Design review: a nanobody against a Thermoprotei KEOPS complex subunit

The site on this KEOPS complex subunit from Thermoprotei poses a mixed chemical problem. A helix and a neighboring strand place greasy side chains among small polar ones and lysines, so a binder has to cover nonpolar surface without stranding charges or hydrogen-bonding groups.

Target sequence: MKAKVTLMLKFRSAKEALTVSSALKPDNLFVKENMRIIQYVKGDLLIVDVEVYGVNDAVGTLKNTVDEILAHIKSIEKVFEKLETV

Starting nanobody: QVQLVESGGGSVQAGGSLRLSCAASGYTLSDRTIGWFRQAPGKEREGVAALNTLIDSTYYADSVKGRFTVSLDNAKNTVYLQMNSLKPEDTALYYCAATEYYPPRGFPESLFDYWGQGTQVTVSA

A model of the two together, with the target as the first chain:
């Protein structure tokens, strides 16, 4: 079974989006068998492509992975907020 | 119409140097990620070097780090790969590629939209 989602998250600038993208790669959080994750910046958007293959509950696995990604992005944003007063 | 044209390939002995060029037309390289890839006979294509122009950073495969240098000449809209201390295992068809996307690291080949025809590099022992 196969499931795919593309996250598009808007930031104030391409550099901010790339900074968040660079911080978003803890080695073991997004590495799972039968899963591919590609992240990149276009304009002021952070784009995260997540694809899950060959598991019984690909949609459930995808949802859990997306929830983890979004939680980490929010945590990263809180750190940047404390480092900068905008 | 976007074109990327590689040149500067050839044959050299191990320890030698070559400089590859990739001239772009119909596409400005200065606001892009530009990558060099190579494919040896019977192997999958692999990333060699990339220039991320958003943050002025470069990335290199471990196998070439310290020997290869990527640079951009904005006035000529041309990217270069300076290859020093060449080894027989560097023998491959070298491709220039470009994308409007900025991956945070690495050489995700699937993101590169424009590719050159390749230029052959042969390094003899």
């Amino acid at each position: 079974m196969k499931a795919k989602v593309t996250l598009m998250l808007k930031f104030r600038s391409a550099k901010e989006a790339l900074t968040v993208s660079s911080a978003l790669k803890p080695d073991n959080l997004f590495v799972k068998e039968n899963m591919r994750i590609i992240q990149y910046v276009k304009g002021d958007l952070l784009i995260v492509d997540v694809e899950v293959y060959g598991v019984n509950d690909a949609v459930g696995t995808l949802k859990n992975t997306v929830d983890e990604i979004l939680a980490h992005i929010k945590s990263i944003e809180k750190v940047f907020e404390k480092l900068e007063t905008v | 119409q976007v074109q990327l044209v590689e040149s500067g390939g050839g044959s050299v002995q191990a320890g030698g140097s070559l400089r590859l060029s990739c001239a772009a037309s119909g596409y400005t390289l200065s606001d892009r990620t530009i990558g060099w890839f190579r494919q040896a006979p019977g192997k999958e294509r692999e990333g060699v070097a990339a220039l991320n122009t958003l943050i002025d950073s470069t990335y290199y495969a471990d196998s070439v780090k310290g020997r290869f240098t990527v640079s951009l000449d904005n006035a000529k809209n041309t990217v270069y790969l300076q290859m020093n201390s060449l080894k027989p295992e560097d023998t491959a068809l070298y491709y220039c590629a470009a994308t409007e996307y900025y991956p945070p690291r690495g050489f995700p080949e699937s993101l590169f939209d424009y590719w050159g025809q390749g230029t052959q590099v042969t390094v003899s022992a």

All structures here are computed, and every gain or loss in binding is an estimate, with nothing measured. Numbering runs sequentially along each chain and follows no antibody scheme. Each variant is built on and compared with the incumbent, the best design so far. The first incumbent is the starting nanobody, which has no reliably modelled position on the target.

1. The predicted effect of Y102M, in the binder's CDR3 loop, is unfavorable for binding. A flexible thioether replaces an aromatic ring, but neither design docks convincingly, so no particular contact can be blamed.

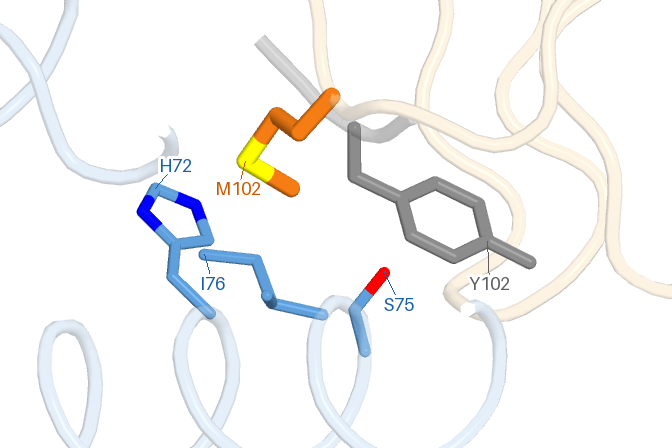
Y102M near target H72, S75 and I76, with the old binder laid onto the new pose; in the close-ups, old side chains are gray, new ones orange and target residues blue. Here and below, any dashes link polar atoms that lie close in one sampled model; a bond that most other predictions lack is treated as absent in the text.

2. The CDR3 mutant E100V, Y101E, L111I is classed as reducing predicted affinity. It shifts an acid one place along the loop, removes a ring and adds β-branched side chains. The placement stays uncertain, and the three effects cannot be separated.

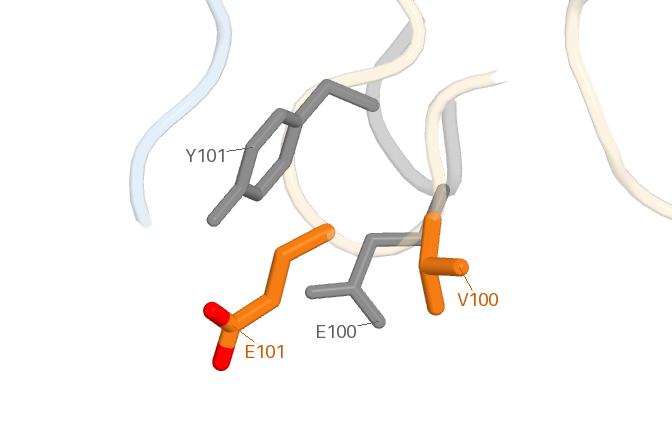
E100V and Y101E, with the old binder laid onto the new pose and no target residue close enough to draw.

3. Here Y101R is examined, and modelled binding is diminished by it. A long cation takes the place of a CDR3 aromatic. With no dependable complex before or after, the contacts offer no explanation.

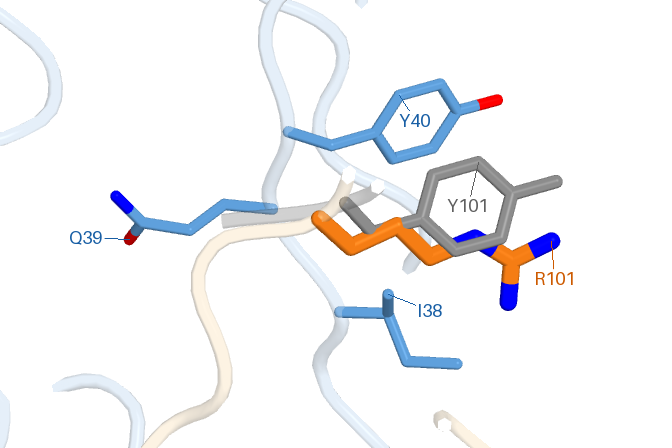
Y101R near target I38, Q39 and Y40, with the old binder laid onto the new pose.

4. As for N52H, the binder is expected to bind worse. This CDR2 mutation exchanges a small amide for a bulkier imidazole, and the nanobody still finds no definite seat on the target.

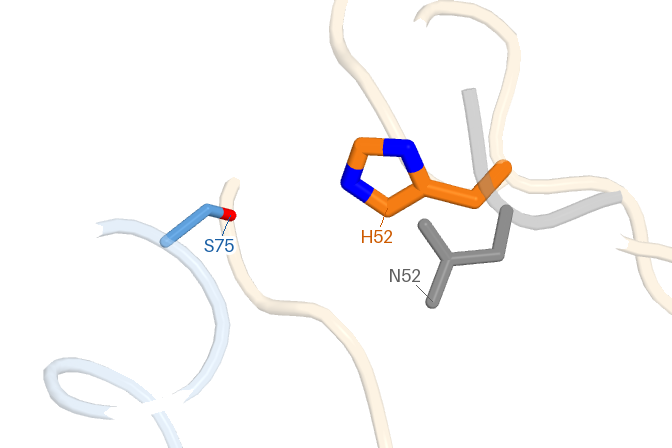
N52H near target S75, with the old binder laid onto the new pose.

5. E100W, applied to this binder, yields a looser predicted complex. Tryptophan removes a negative charge from CDR3 and offers a broad nonpolar face, but that surface is not enough to establish a clear binding mode.

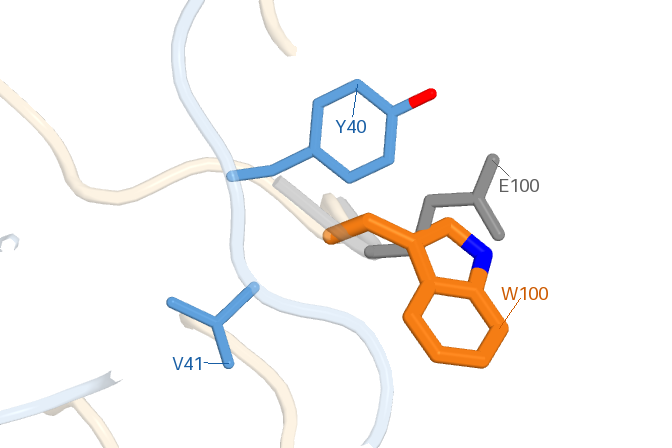
E100W near target Y40 and V41, with the old binder laid onto the new pose.

6. The computed effect of Y102F is unfavorable. The CDR3 ring stays and only its hydroxyl goes. Since neither model is trustworthy in its placement, this is no evidence of a lost hydrogen bond to the target.

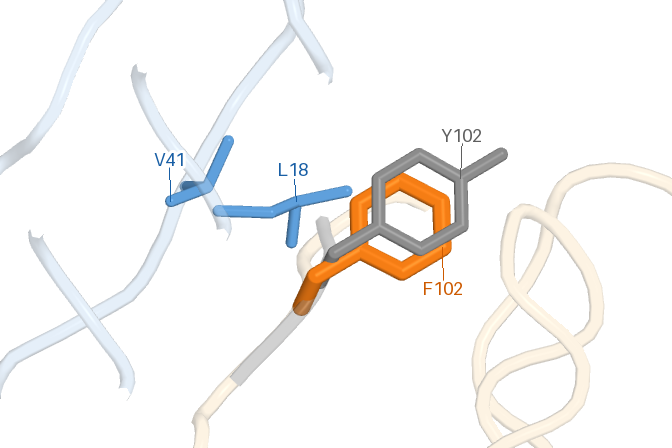
Y102F with target L18 and V41.

7. R105G falls in the affinity-reducing class by prediction. Glycine strips a positive charge and several hydrogen-bond donors from CDR3 and frees its backbone. Either change could matter, but the docking is too uncertain to tell.

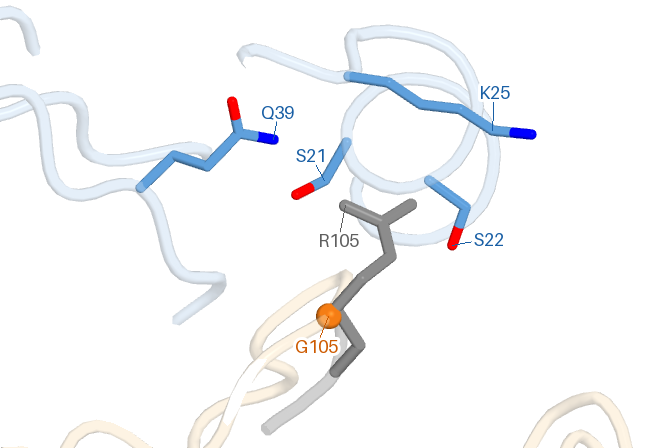
R105G with target S21, S22, K25 and Q39.

8. Next come E100Y, Y102S and R105Q, which together diminish predicted binding. Two CDR3 charges are neutralized, and tyrosine appears at one position while leaving another. No credible interface emerges from which to judge them individually.

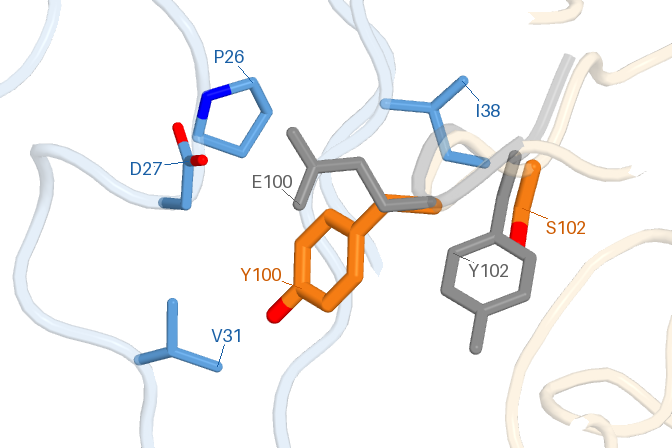
E100Y and Y102S near target P26, D27, V31 and I38, with the old binder laid onto the new pose.

9. With Y101I, the binder ends up binding worse in the model. Isoleucine keeps this CDR3 position hydrophobic while giving up the flat ring and hydroxyl. The complex remains unresolved.

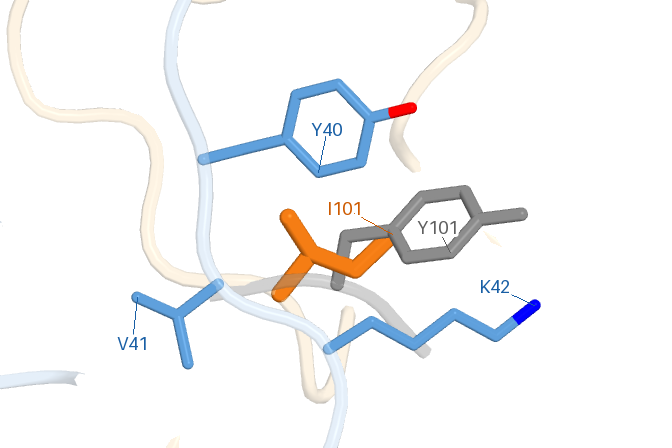
Y101I with target Y40, V41 and K42.

10. Y101W yields what is predicted to be a looser binder. Enlarging the ring settles the pose no better than an aliphatic or cationic side chain does here. The starting sequence remains the incumbent.

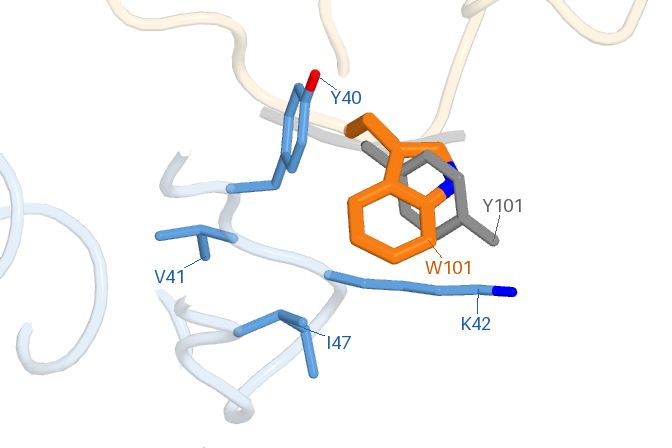
Y101W with target Y40, V41, K42 and I47.

11. The predicted effect of F112M is favorable, and the mutation is carried forward. The nanobody now has an interpretable pose, although M112, late in CDR3, makes no consistent contact with the target. The benefit is presumably indirect: a flexible side chain in place of a rigid ring may let the loop settle differently.

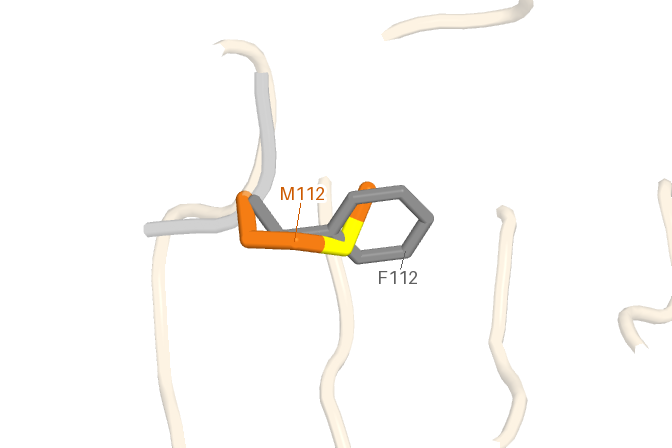
F112M, with no target residue close enough to draw.

12. The mutant L111T is classed as strongly reducing predicted affinity. In the incumbent, CDR3 residue L111 rests against I38 and Y40 of the target strand. With threonine, the model loses its defined pose. A shorter, partly polar side chain probably cannot cover this hydrophobic patch.

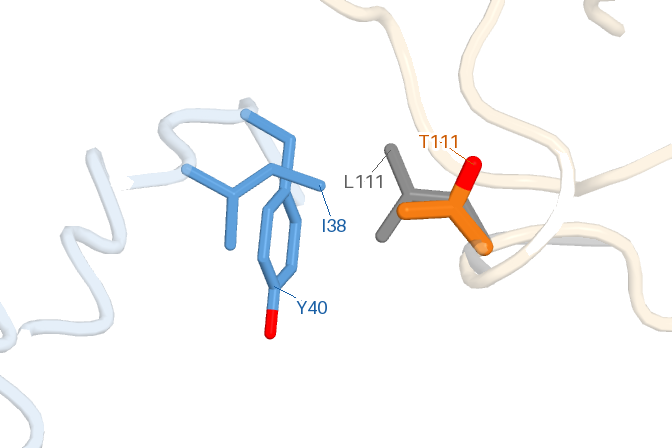
L111T with target I38 and Y40, the variant laid onto the earlier design's pose.

13. Here N52H in CDR2 is examined with E100G and P103L in CDR3, and computed binding is greatly diminished. In the incumbent, binder E100 lies against target K42 and forms a salt bridge with it. Binder N52 only grazes target L18, as binder P103 does target L18, Q39 and Y40. The variant has no reliable placement. Losing the acid, losing proline's restraint and crowding CDR2 are all plausible causes, and none is isolated.

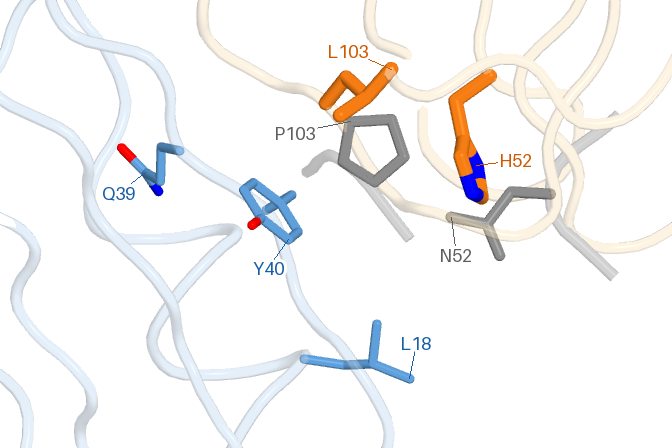
P103L and N52H with target L18, Q39 and Y40.

14. As for Y101R, now on the F112M background, the binder is predicted to bind far better, and this variant becomes the incumbent. Like the tyrosine, arginine lies against target Y40 and K42. It also brings a positive charge close to K42, while the salt bridge from binder E100 to that lysine disappears, as does the packing of binder P108 on target I38. These changes do not explain the gain. Arginine can pair well with an aromatic ring such as Y40, but the same mutation is unfavorable in variant 3, so any such benefit appears to depend on the rest of the loop.

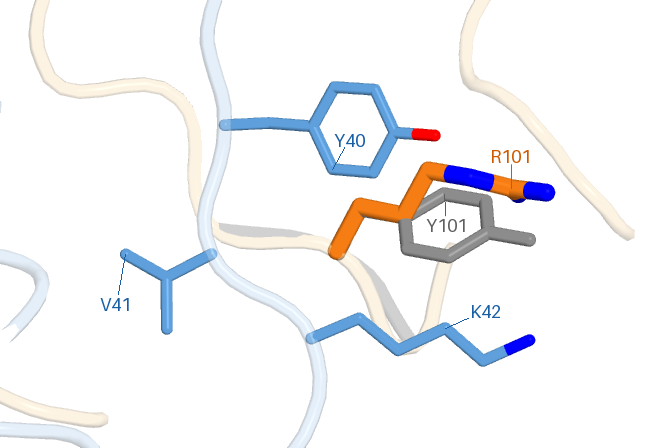
Y101R with target Y40, V41 and K42.

15. Y102W, P104M and L111F, applied together, yield a much looser binder by prediction. All three CDR3 positions touch the target in the incumbent. Y102 leans on target L18 and hydrogen-bonds backbone to backbone with V41, P104 fits against target S21, S22 and Q39, and L111 covers target I38 and Y40. Enlarging all three leaves no dependable pose, perhaps through crowding, though no single mutation can be held responsible.

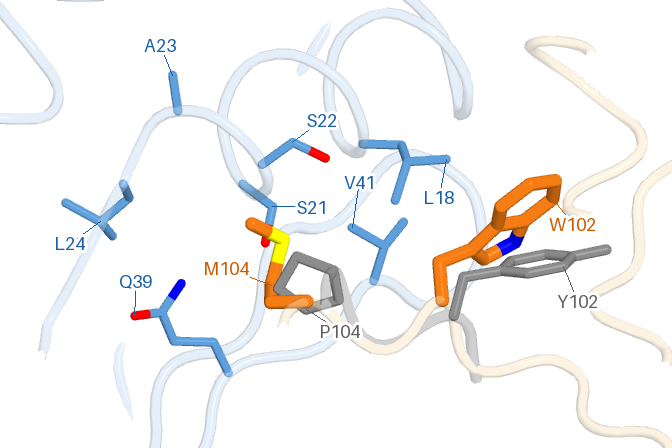
Y102W and P104M with target residues including L18, S21, S22, Q39 and V41.

16. The computed effect of Y102M alone on this incumbent is strongly unfavorable. The tyrosine's packing on target L18 and its main-chain hydrogen bond to V41 give way to an uncertain complex. Methionine has the same backbone groups, so the ring may be helping to hold the loop in place in this background.

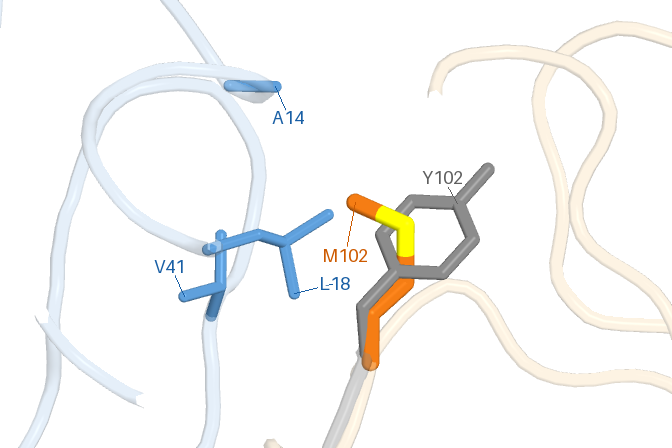
Y102M with target A14, L18 and V41.

17. The mutant I55N, Y102M, D113E is classed as enhancing predicted affinity, and all three mutations are carried forward. In CDR2, N55 packs against target L18 as isoleucine did. In CDR3, M102 gives up its contact with L18 but keeps the backbone hydrogen bond to target V41. E113 just reaches target K42, whereas the shorter aspartate had no stable contact. Binder E100 also comes to rest against K42 as binder R101 leaves it, which may give the lysine more suitable neighbors. Y102M alone is harmful on the same incumbent, so one or both companions apparently compensate, but their shares are unknown.

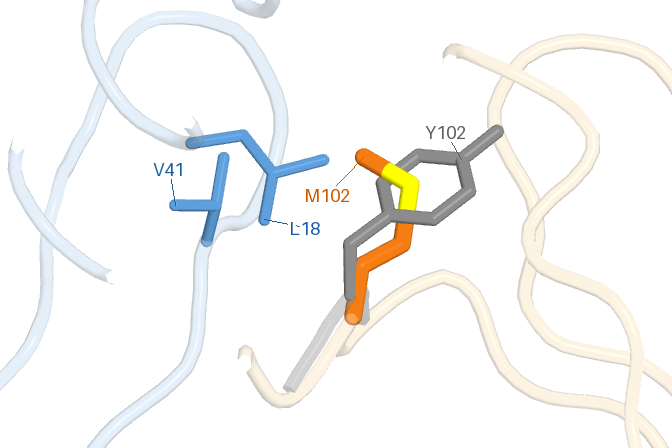
Y102M with target L18 and V41.

18. Here P104E is examined, and predicted binding is sharply diminished. The glutamate keeps the proline's packing against target S21, S22 and Q39. It adds hydrogen bonds to S21 and the backbone of S22, along with a backbone-to-backbone bond to Q39. Elsewhere, binder R105 loses its bond to the S22 backbone and binder E100 leaves target K42. The new bonds may not repay the cost of desolvating an acid and giving up proline's rigidity.

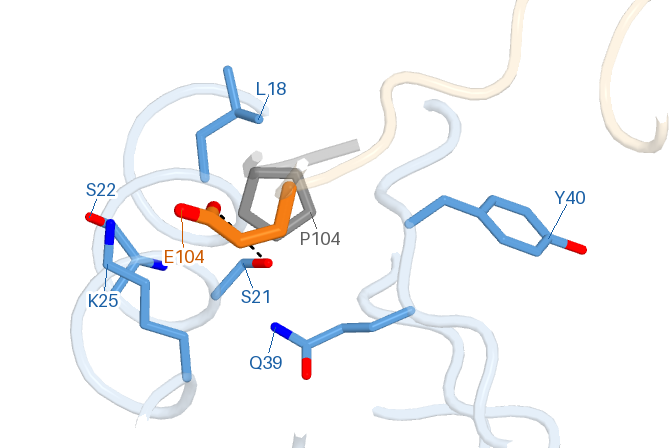
P104E with target L18, S21, S22, K25, Q39 and Y40.

The best design overall is variant 17, which carries I55N, Y101R, Y102M, F112M and D113E. It is predicted to bind far better than the starting nanobody, although its modelled interface is only moderately certain.

Final sequence: QVQLVESGGGSVQAGGSLRLSCAASGYTLSDRTIGWFRQAPGKEREGVAALNTLNDSTYYADSVKGRFTVSLDNAKNTVYLQMNSLKPEDTALYYCAATERMPPRGFPESLMEYWGQGTQVTVSA

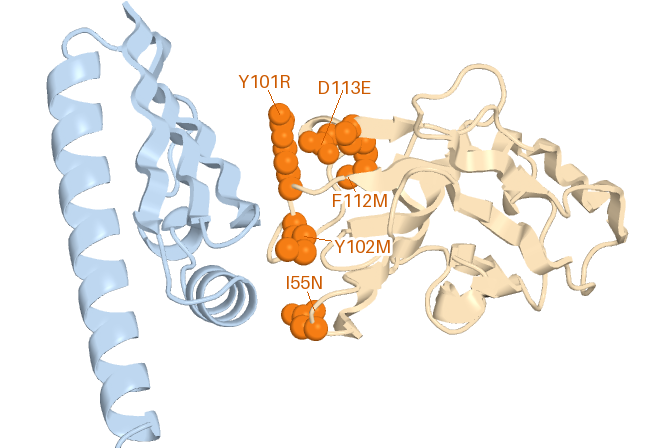
The whole final complex, with the target pale blue, the binder pale orange and the side chains that differ from the start as orange spheres.

For this target, the predictions favor a CDR3 that runs along the strand from I38 to K42 and reaches across to the helix. They favor leucine at binder position 111 over target I38 and Y40, arginine at 101 against Y40, and a backbone at 102 placed to hydrogen-bond with target V41. A compact proline at 104 suits target S21, S22 and Q39. Methionine at 112 appears to support the arrangement from outside the interface.

Other contacts in the final model have less direct support from the variants. Binder R105 hydrogen-bonds to target Q39 and the backbones of S22 and L24, and the acid at binder position 100 sits against target K42. From CDR2, L54 covers target A14 and L18, with N55 also on L18.

The predictions argue against a small polar residue at 111, an acid at 104, and enlarging 102, 104 and 111 together. They favor keeping tyrosine at 102 unless methionine comes with the accompanying mutations at 55 and 113. Extra hydrogen bonds do not guarantee a better modelled binder here, and a mutation judged before the loop has a defined pose can fare very differently afterward.